Biochemist: The target is a VOC domain-containing protein, with this sequence: MFSHIMVGANDIQQSKTFYDAILGAMGYEPGVLDEKGRCFYFTKSGIFALSKPINGESACHGNGSTIGFSAESTEIADAWHAAGVANGGTTCEEPPAIREGAIGQLYLAYLRDPSGNKVCAVHRVS

The starting minibinder is: GSQFSAYYDDERMVKIFKGLLSKPDKSLAFARSMRNFAKKFLEYAEEKGSPYYDKVKEMYEEMDRRYQEMNQ

The two are predicted to dock like this:
């Protein structure tokens, strides 16, 4: 579906430490820095990337936005959440648990990254 | 950090690692990342004198064994 998603980072190395941990829990390789200091996670389904805001101001979370990462199991979603909290993330929303989705049950875990962006791990239970 | 220890006690982490170990590792990147996470937690468990230290060490050693075999 997406070519790429770029999120703002106030400290690229701090955010890289966080995303290497949570995306590693989902089986992705560590991010790659370019000459401009942006960090890229190359995957078969697209690119996830980190950059300082080009206007030089602090990154903000895009109020009302959430980026969901597919988890293959509840165990992966739990490892994702634990790895994130261990590596500069903060828990937000409800704790990891099953919730009723639009159609069917989802296991959801939520974090804010070091710059305040909201992310989640999603496993479709049914 | 301090939020980690407030949210994830040793028993909860042992349960998470057991769940991961109940299935084969699906990639080298996964094996590496989870082995590294288990190592970090083992060092933390040692530093605080956790009663779960020996169990965490056992799980780390299995994760390391899987990673080394896959990394050939």

Structural biologist: Every structure and every effect on binding here is computed from a predicted interface, not measured.

Biochemist: Could S27P with K48E boost binding to the target?

Structural biologist: No, the pair is predicted to reduce binding greatly, so the start remains the working design. The binder's loop residue Ser27 only grazes target Gly27, whereas proline packs against it, and binder Lys23 gains a salt bridge to target Glu75. Position 48, in helix 3, reverses charge but has no lasting target contact either way. These contacts don't explain the loss.

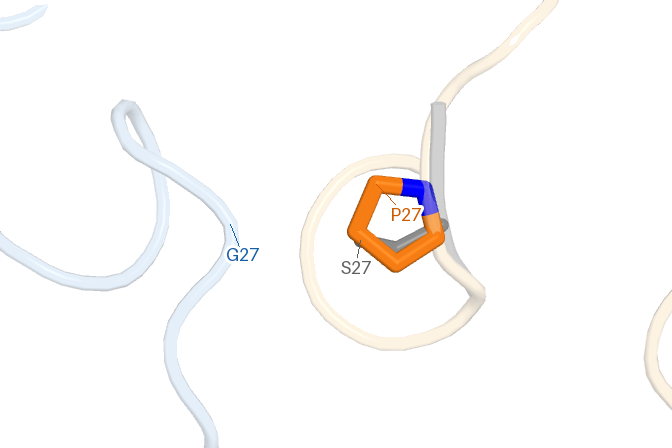
S27P beside target Gly27, with the old side chain gray, the new one orange and the target blue. The close-ups each come from a single predicted structure, whose polar contacts are dashed; the text counts only contacts that most of the models share.

Biochemist: How does the K40Y variant bind compared with the working design?

Structural biologist: More weakly, by prediction. Lys40, in binder helix 3, hydrogen-bonds to target Asn87 and the Ala86 backbone. Tyrosine merely rests against Ala86, and binder Tyr7 loses contact with target His81. Ring packing seems a poor substitute for those bonds.

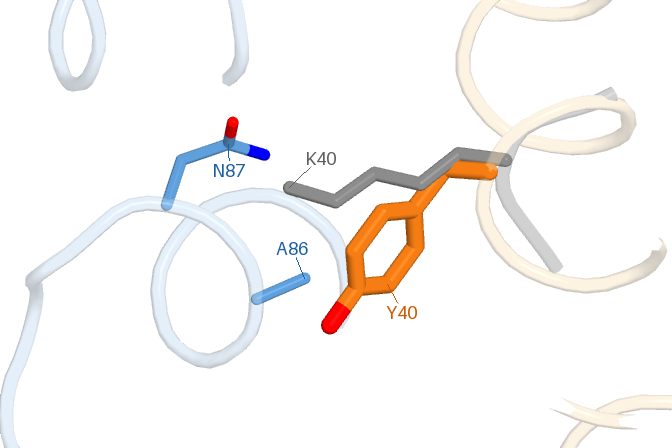
K40Y with target Ala86 and Asn87.

Biochemist: Evaluate the effect of K26R with R32T on affinity.

Structural biologist: Predicted affinity falls sharply. At binder loop position 26, arginine keeps the salt bridge to target Glu72 and adds a hydrogen bond to the target's Met26 backbone. In helix 3, however, threonine gives up Arg32's salt bridge to target Glu29. That lost charge pair is a plausible cause, though the edits aren't separated.

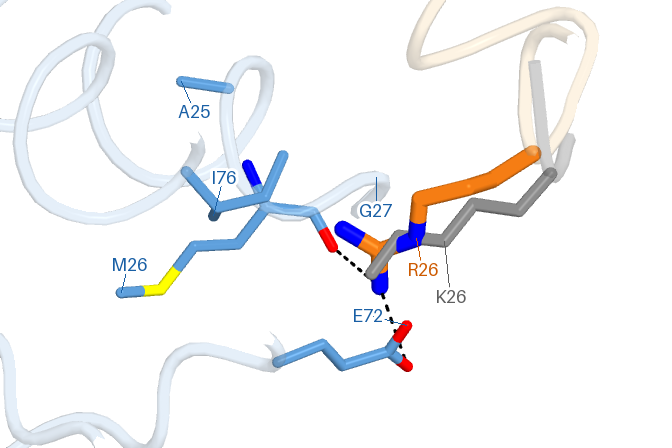
K26R with target Met26, Glu72 and their neighbors.

Biochemist: Is it true that S33Q would leave binding unaffected?

Structural biologist: No, binding is expected to drop. Both side chains pack against target Gly24 from helix 3, but with glutamine, binder Gln3, Phe4 and Leu20 lose contact with target Thr90, Val85 and Glu75, respectively. Glycine lets a helix approach closely, so a longer side chain may wedge the surfaces apart.

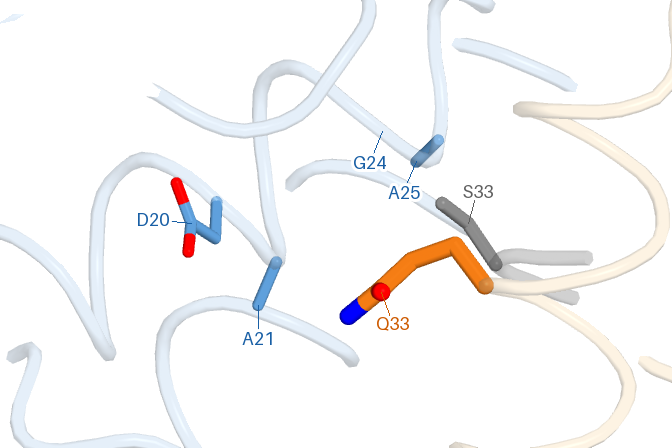
S33Q with target Asp20, Ala21, Gly24 and Ala25.

Biochemist: Does F17L with A29G compromise recognition of the target?

Structural biologist: Yes, severely in the prediction, which gives no reliable placement for the binder. Beforehand, Ala29 in helix 3 touches target Glu29, while Phe17 in helix 2 has no persistent target contact. Glycine may loosen its helix, and leucine may support the fold less well, but both ideas are conjecture.

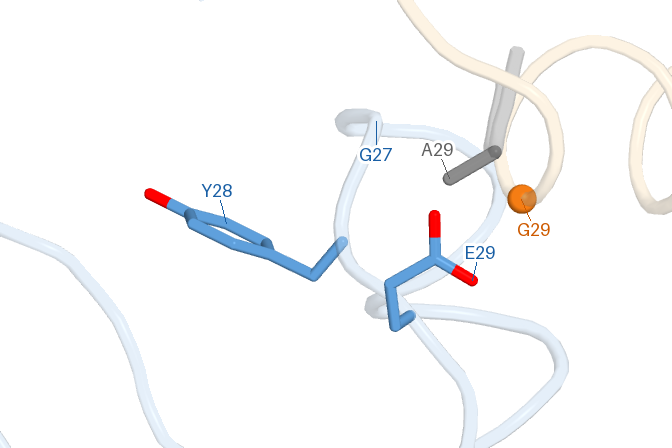
A29G with target Gly27, Tyr28 and Glu29.

Biochemist: Is F4R with Y8F predicted to improve on the working design?

Structural biologist: No, it is a large step backward. Phe4, in binder helix 1, covers target Val85 and Ala86, a nonpolar patch that arginine abandons. Binder Tyr8, in the following loop, packs against target His81, Ala82 and Val85 and hydrogen-bonds to His81 and the Ala82 backbone. Phenylalanine, lacking the hydroxyl, touches only Ala86. Either loss could matter.

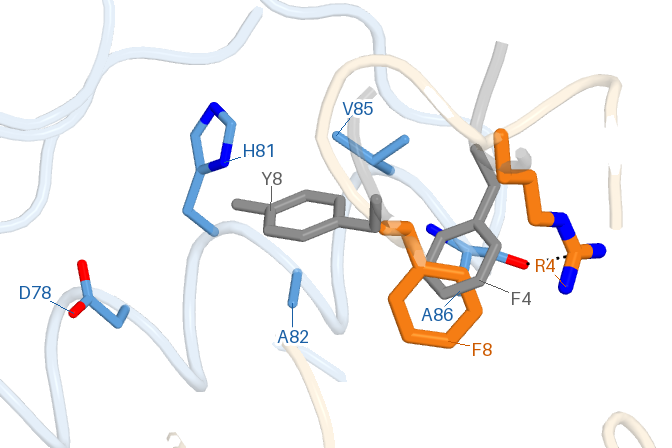
Y8F and F4R with target His81, Ala82, Val85 and Ala86.

Biochemist: Could K40Q strengthen binding?

Structural biologist: Yes, it is predicted to, and this variant becomes the working design. Glutamine makes the same hydrogen bonds as lysine, to target Asn87 and the Ala86 backbone, so the contacts alone don't explain the gain. Perhaps a neutral amide is easier than a charge to bury against these uncharged partners.

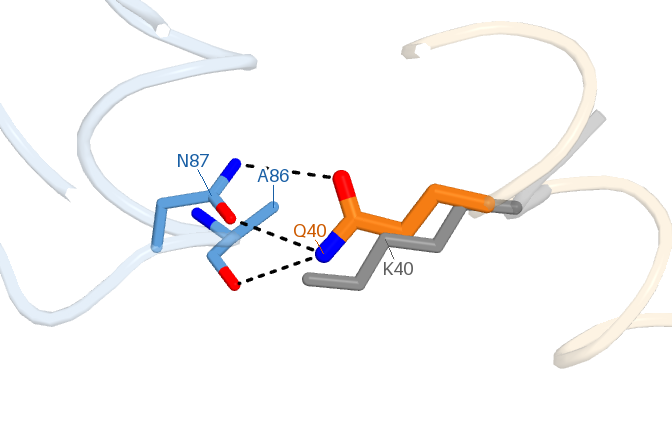
K40Q with target Ala86 and Asn87.

Biochemist: Describe how the Q3N variant binds relative to the working design.

Structural biologist: About equally in the model, so Gln3 stays. In binder helix 1, glutamine leans on target Thr90, while the shorter asparagine touches target Val85 and hydrogen-bonds to its backbone. Meanwhile binder Phe4 loses Val85, and binder Tyr8 loses its bond to target Ala82. Gains and losses may cancel.

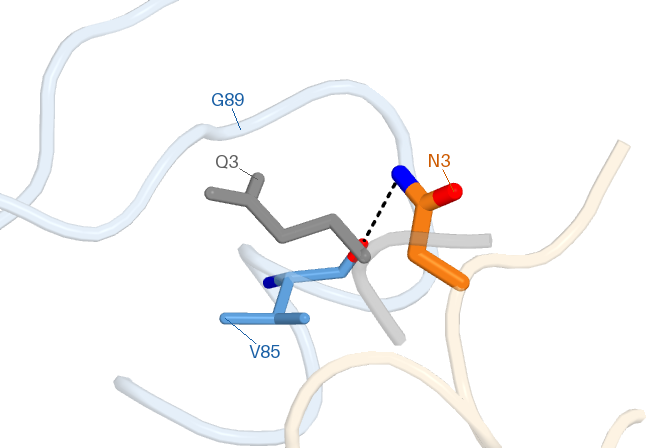
Q3N near target Val85 and Gly89, with the old binder laid onto the new pose.

Biochemist: What does Q3N with F37L do to affinity?

Structural biologist: Computed affinity decreases. Binder Asn3 only brushes target Val85. Phe37, in helix 3, lies on target Ala82 and Ala83; leucine keeps both and adds Ala79, but binder Phe4, Ile16 and Phe30 each lose a contact. Since Q3N alone is neutral, F37L is the likelier cause. A broad ring may suit this alanine surface better.

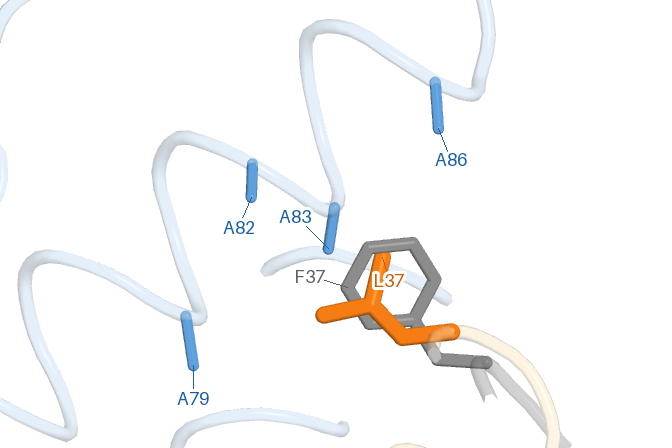
F37L with target Ala79, Ala82, Ala83 and Ala86.

Biochemist: Would K26T with F30A leave binding unchanged?

Structural biologist: No, predicted binding drops steeply. Binder Lys26 forms a salt bridge with target Glu72 and a hydrogen bond to the Met26 backbone, whereas threonine scarcely reaches Glu72. Phe30, in helix 3, fits against target Ala25, Gly27 and Ile76, whereas alanine just skims Gly24 and Gly27. Charge pairing and packing go together, so I can't divide the blame.

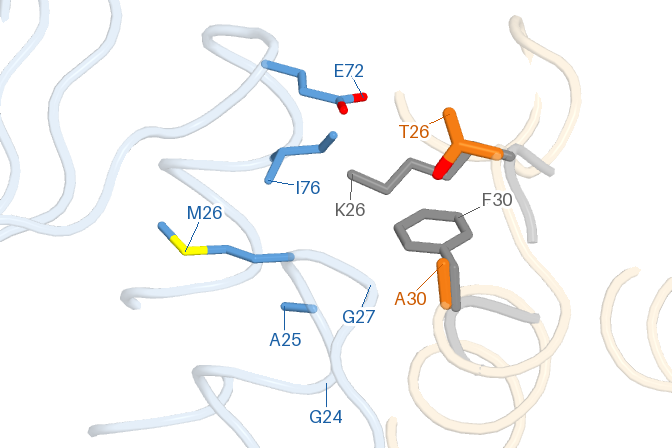
F30A and K26T with target Gly24 through Gly27, Glu72 and Ile76.

Biochemist: Does L20A with K23L compromise recognition?

Structural biologist: No, modelled recognition improves, and both edits enter the working design. Alanine gives up the contact between Leu20, in helix 2, and target Ala79, which binder Met34 now touches. In the binder's loop, Leu23 trades lysine's salt bridge to target Glu75 for packing against Glu75 and Ile76. Nonpolar contact may suit that spot, though neither edit is tested alone.

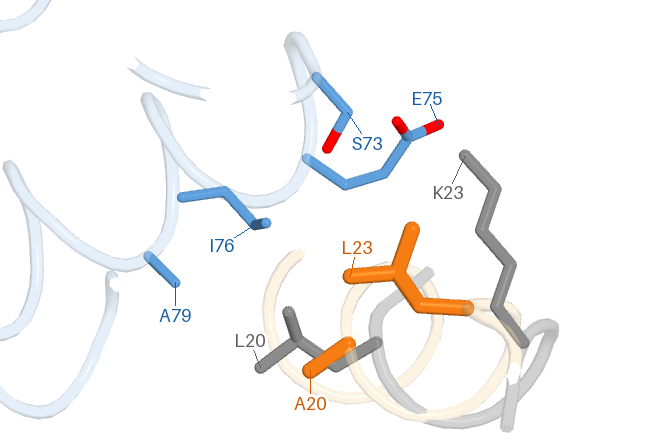
K23L and L20A with target Ser73, Glu75, Ile76 and Ala79.

Biochemist: Is S27P with S33A predicted to be an improvement?

Structural biologist: Yes, and both are carried forward. The binder's serines lose their hydrogen bonds to the target backbone at Gly27 and Ala25. Pro27 instead packs against target Gly27, Ala33 stays against target Gly24, and helix 1 gains contacts with target Val85 and Thr91. Proline may stiffen the loop, while alanine is small and favors helices. S27P also appears in the first trial, so that loss may reflect K48E or the different surrounding sequence.

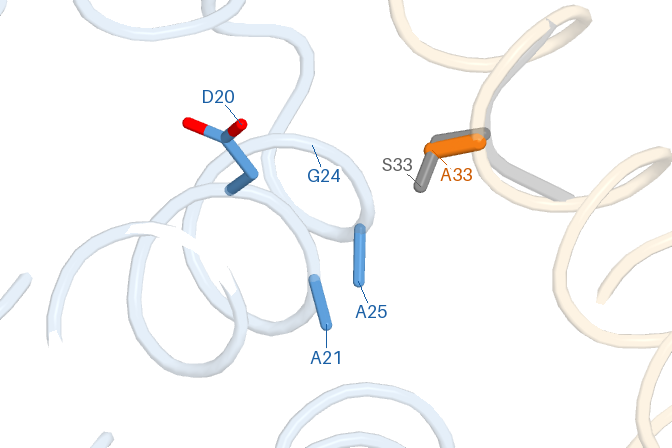
S33A with target Asp20, Ala21, Gly24 and Ala25.

Biochemist: Could Q3N with K18A boost binding?

Structural biologist: No, binding is predicted to be far weaker. Binder Gln3 now touches target Thr90 and hydrogen-bonds to Thr91, while asparagine makes only glancing contact with Val85 and Thr91. Position 18, in helix 2, has no stable target contact before or after. The lost bond could matter, but so could an effect within the binder.

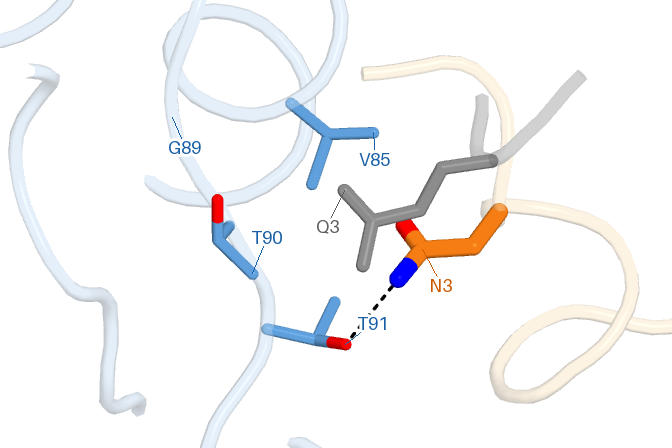
Q3N with target Val85, Gly89, Thr90 and Thr91.

Biochemist: How does Q3N with A6K compare with the working design?

Structural biologist: It is expected to bind about as well, and neither edit is kept. Binder Asn3 again loses the hold on target Thr90 and Thr91, and position 6 in helix 1 engages the target with neither side chain. Unless Lys6 compensates, this points to K18A in the previous trial, for reasons the contacts don't reveal.

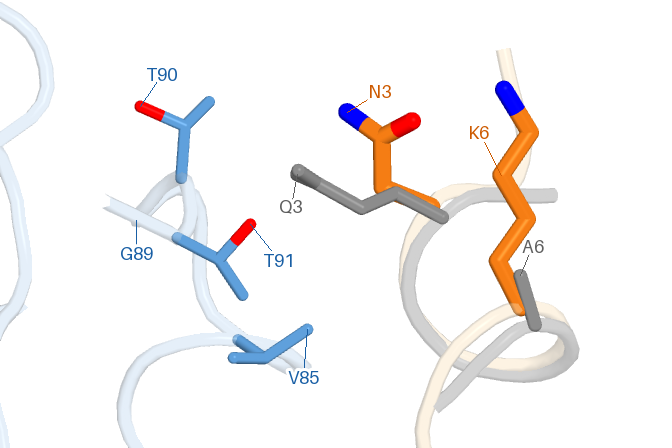
Q3N and A6K with target Val85, Gly89, Thr90 and Thr91.

Biochemist: Evaluate the effect of S2P with N36D on affinity.

Structural biologist: Modelled affinity decreases greatly. Neither position, in binder helices 1 and 3, contacts the target consistently before or after, yet the binder shifts. Its Tyr7 gains contacts with target Cys92, Glu93 and Glu94, its Phe4 leaves Val85 and Ala86, and its Tyr8 stops packing against Ala82. Altered helix shape or charge may act indirectly.

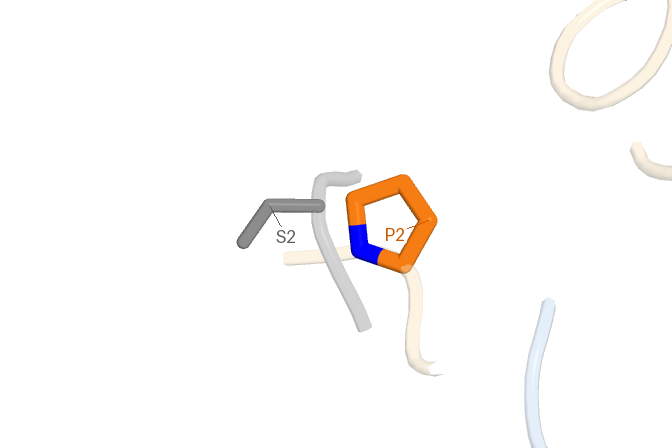
S2P, with no target residue close enough to be drawn.

Biochemist: Is it true that Q40A would leave binding unaffected?

Structural biologist: No, predicted binding plunges, and no dependable bound arrangement emerges. Alanine's methyl group cannot make binder Gln40's hydrogen bonds to target Ala86 and Asn87. Together with K40Y, this suggests that those bonds anchor helix 3.

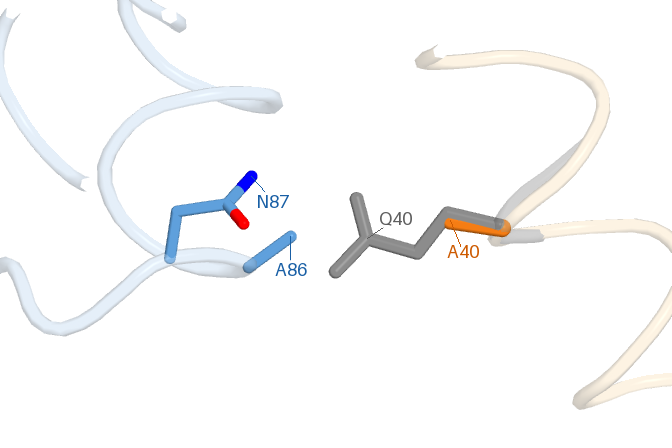
Q40A near target Ala86 and Asn87, with the variant laid onto the earlier design's pose.

Biochemist: Does F30L compromise recognition?

Structural biologist: Yes, badly, according to the prediction. Leucine keeps binder Phe30's contact with target Ala25 and adds Gly27, but binder Lys26 loses its salt bridge to target Glu72. The ring may help position the neighboring loop for that pairing.

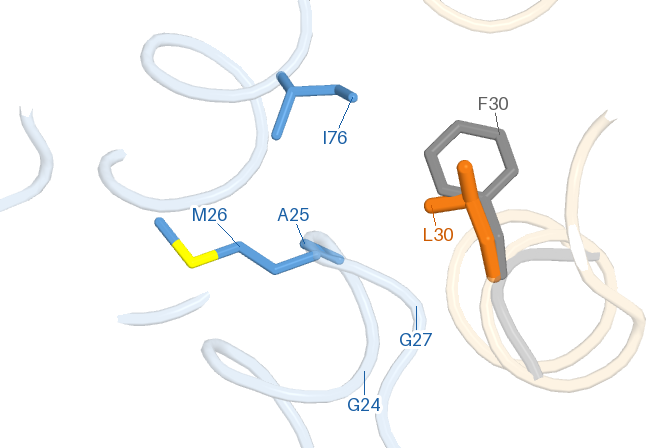
F30L with target Gly24 through Gly27 and Ile76.

Biochemist: Is F4I with F30L predicted to improve on the working design?

Structural biologist: No, it is a major setback. Binder Ile4 hardly reaches target Val85 and Ala86, which phenylalanine covers. Binder Leu30 still meets target Ala25, but the salt bridge to target Glu72 is again missing. F30L alone already causes a large predicted loss, so the share of F4I is unclear.

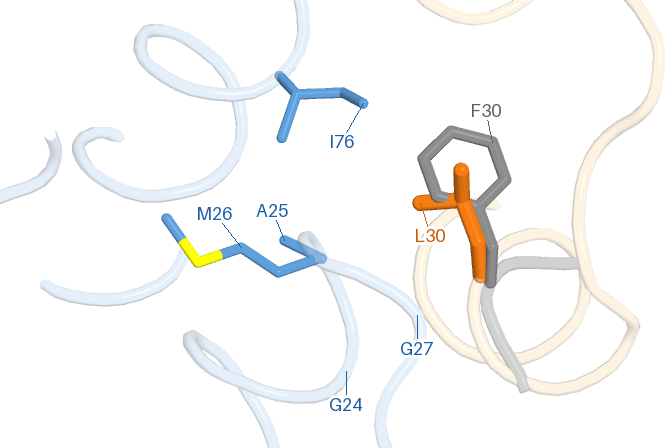
F30L with target Ala25, Gly27, Ile76 and their neighbors.

Biochemist: Which design is best overall?

Structural biologist: The one carrying L20A, K23L, S27P, S33A and K40Q. It is predicted to bind far better than the start, with a confidently modelled interface. Its sequence is: GSQFSAYYDDERMVKIFKGALSLPDKPLAFARAMRNFAKQFLEYAEEKGSPYYDKVKEMYEEMDRRYQEMNQ

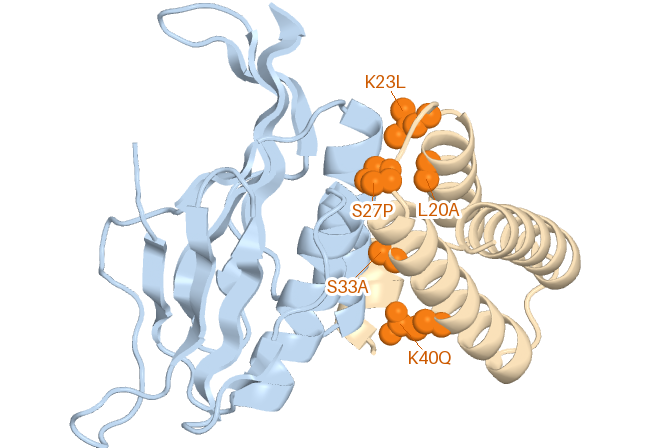
The whole final complex, with the target pale blue, the binder pale orange and the side chains that differ from the start as orange spheres.

Biochemist: What does this target want from a binder?

Structural biologist: The predictions favor nonpolar cover for its small helical residues, especially with aromatic rings: binder Phe4 on target Val85 and Ala86, Phe30 on Ala25, and Phe37 on Ala82, Ala83 and Ala86. They also favor leucine at binder position 23 against target Glu75 and Ile76, proline at 27 against Gly27, and a small residue at 33 against Gly24, though those gains come from paired edits.

Polar contacts frame that patch. Binder position 40 needs hydrogen bonds to target Ala86 and Asn87, with glutamine the best residue tried. Paired edits also suggest keeping binder Tyr8 on target His81, and the positive Lys26 and Arg32 opposite target Glu72 and Glu29.

The predictions disfavor shrinking the binder's rings at 30 and 37, adding bulk at 33, and removing the hydrogen bonds at 40. They also warn against assuming that a position is free to change just because it doesn't touch the target.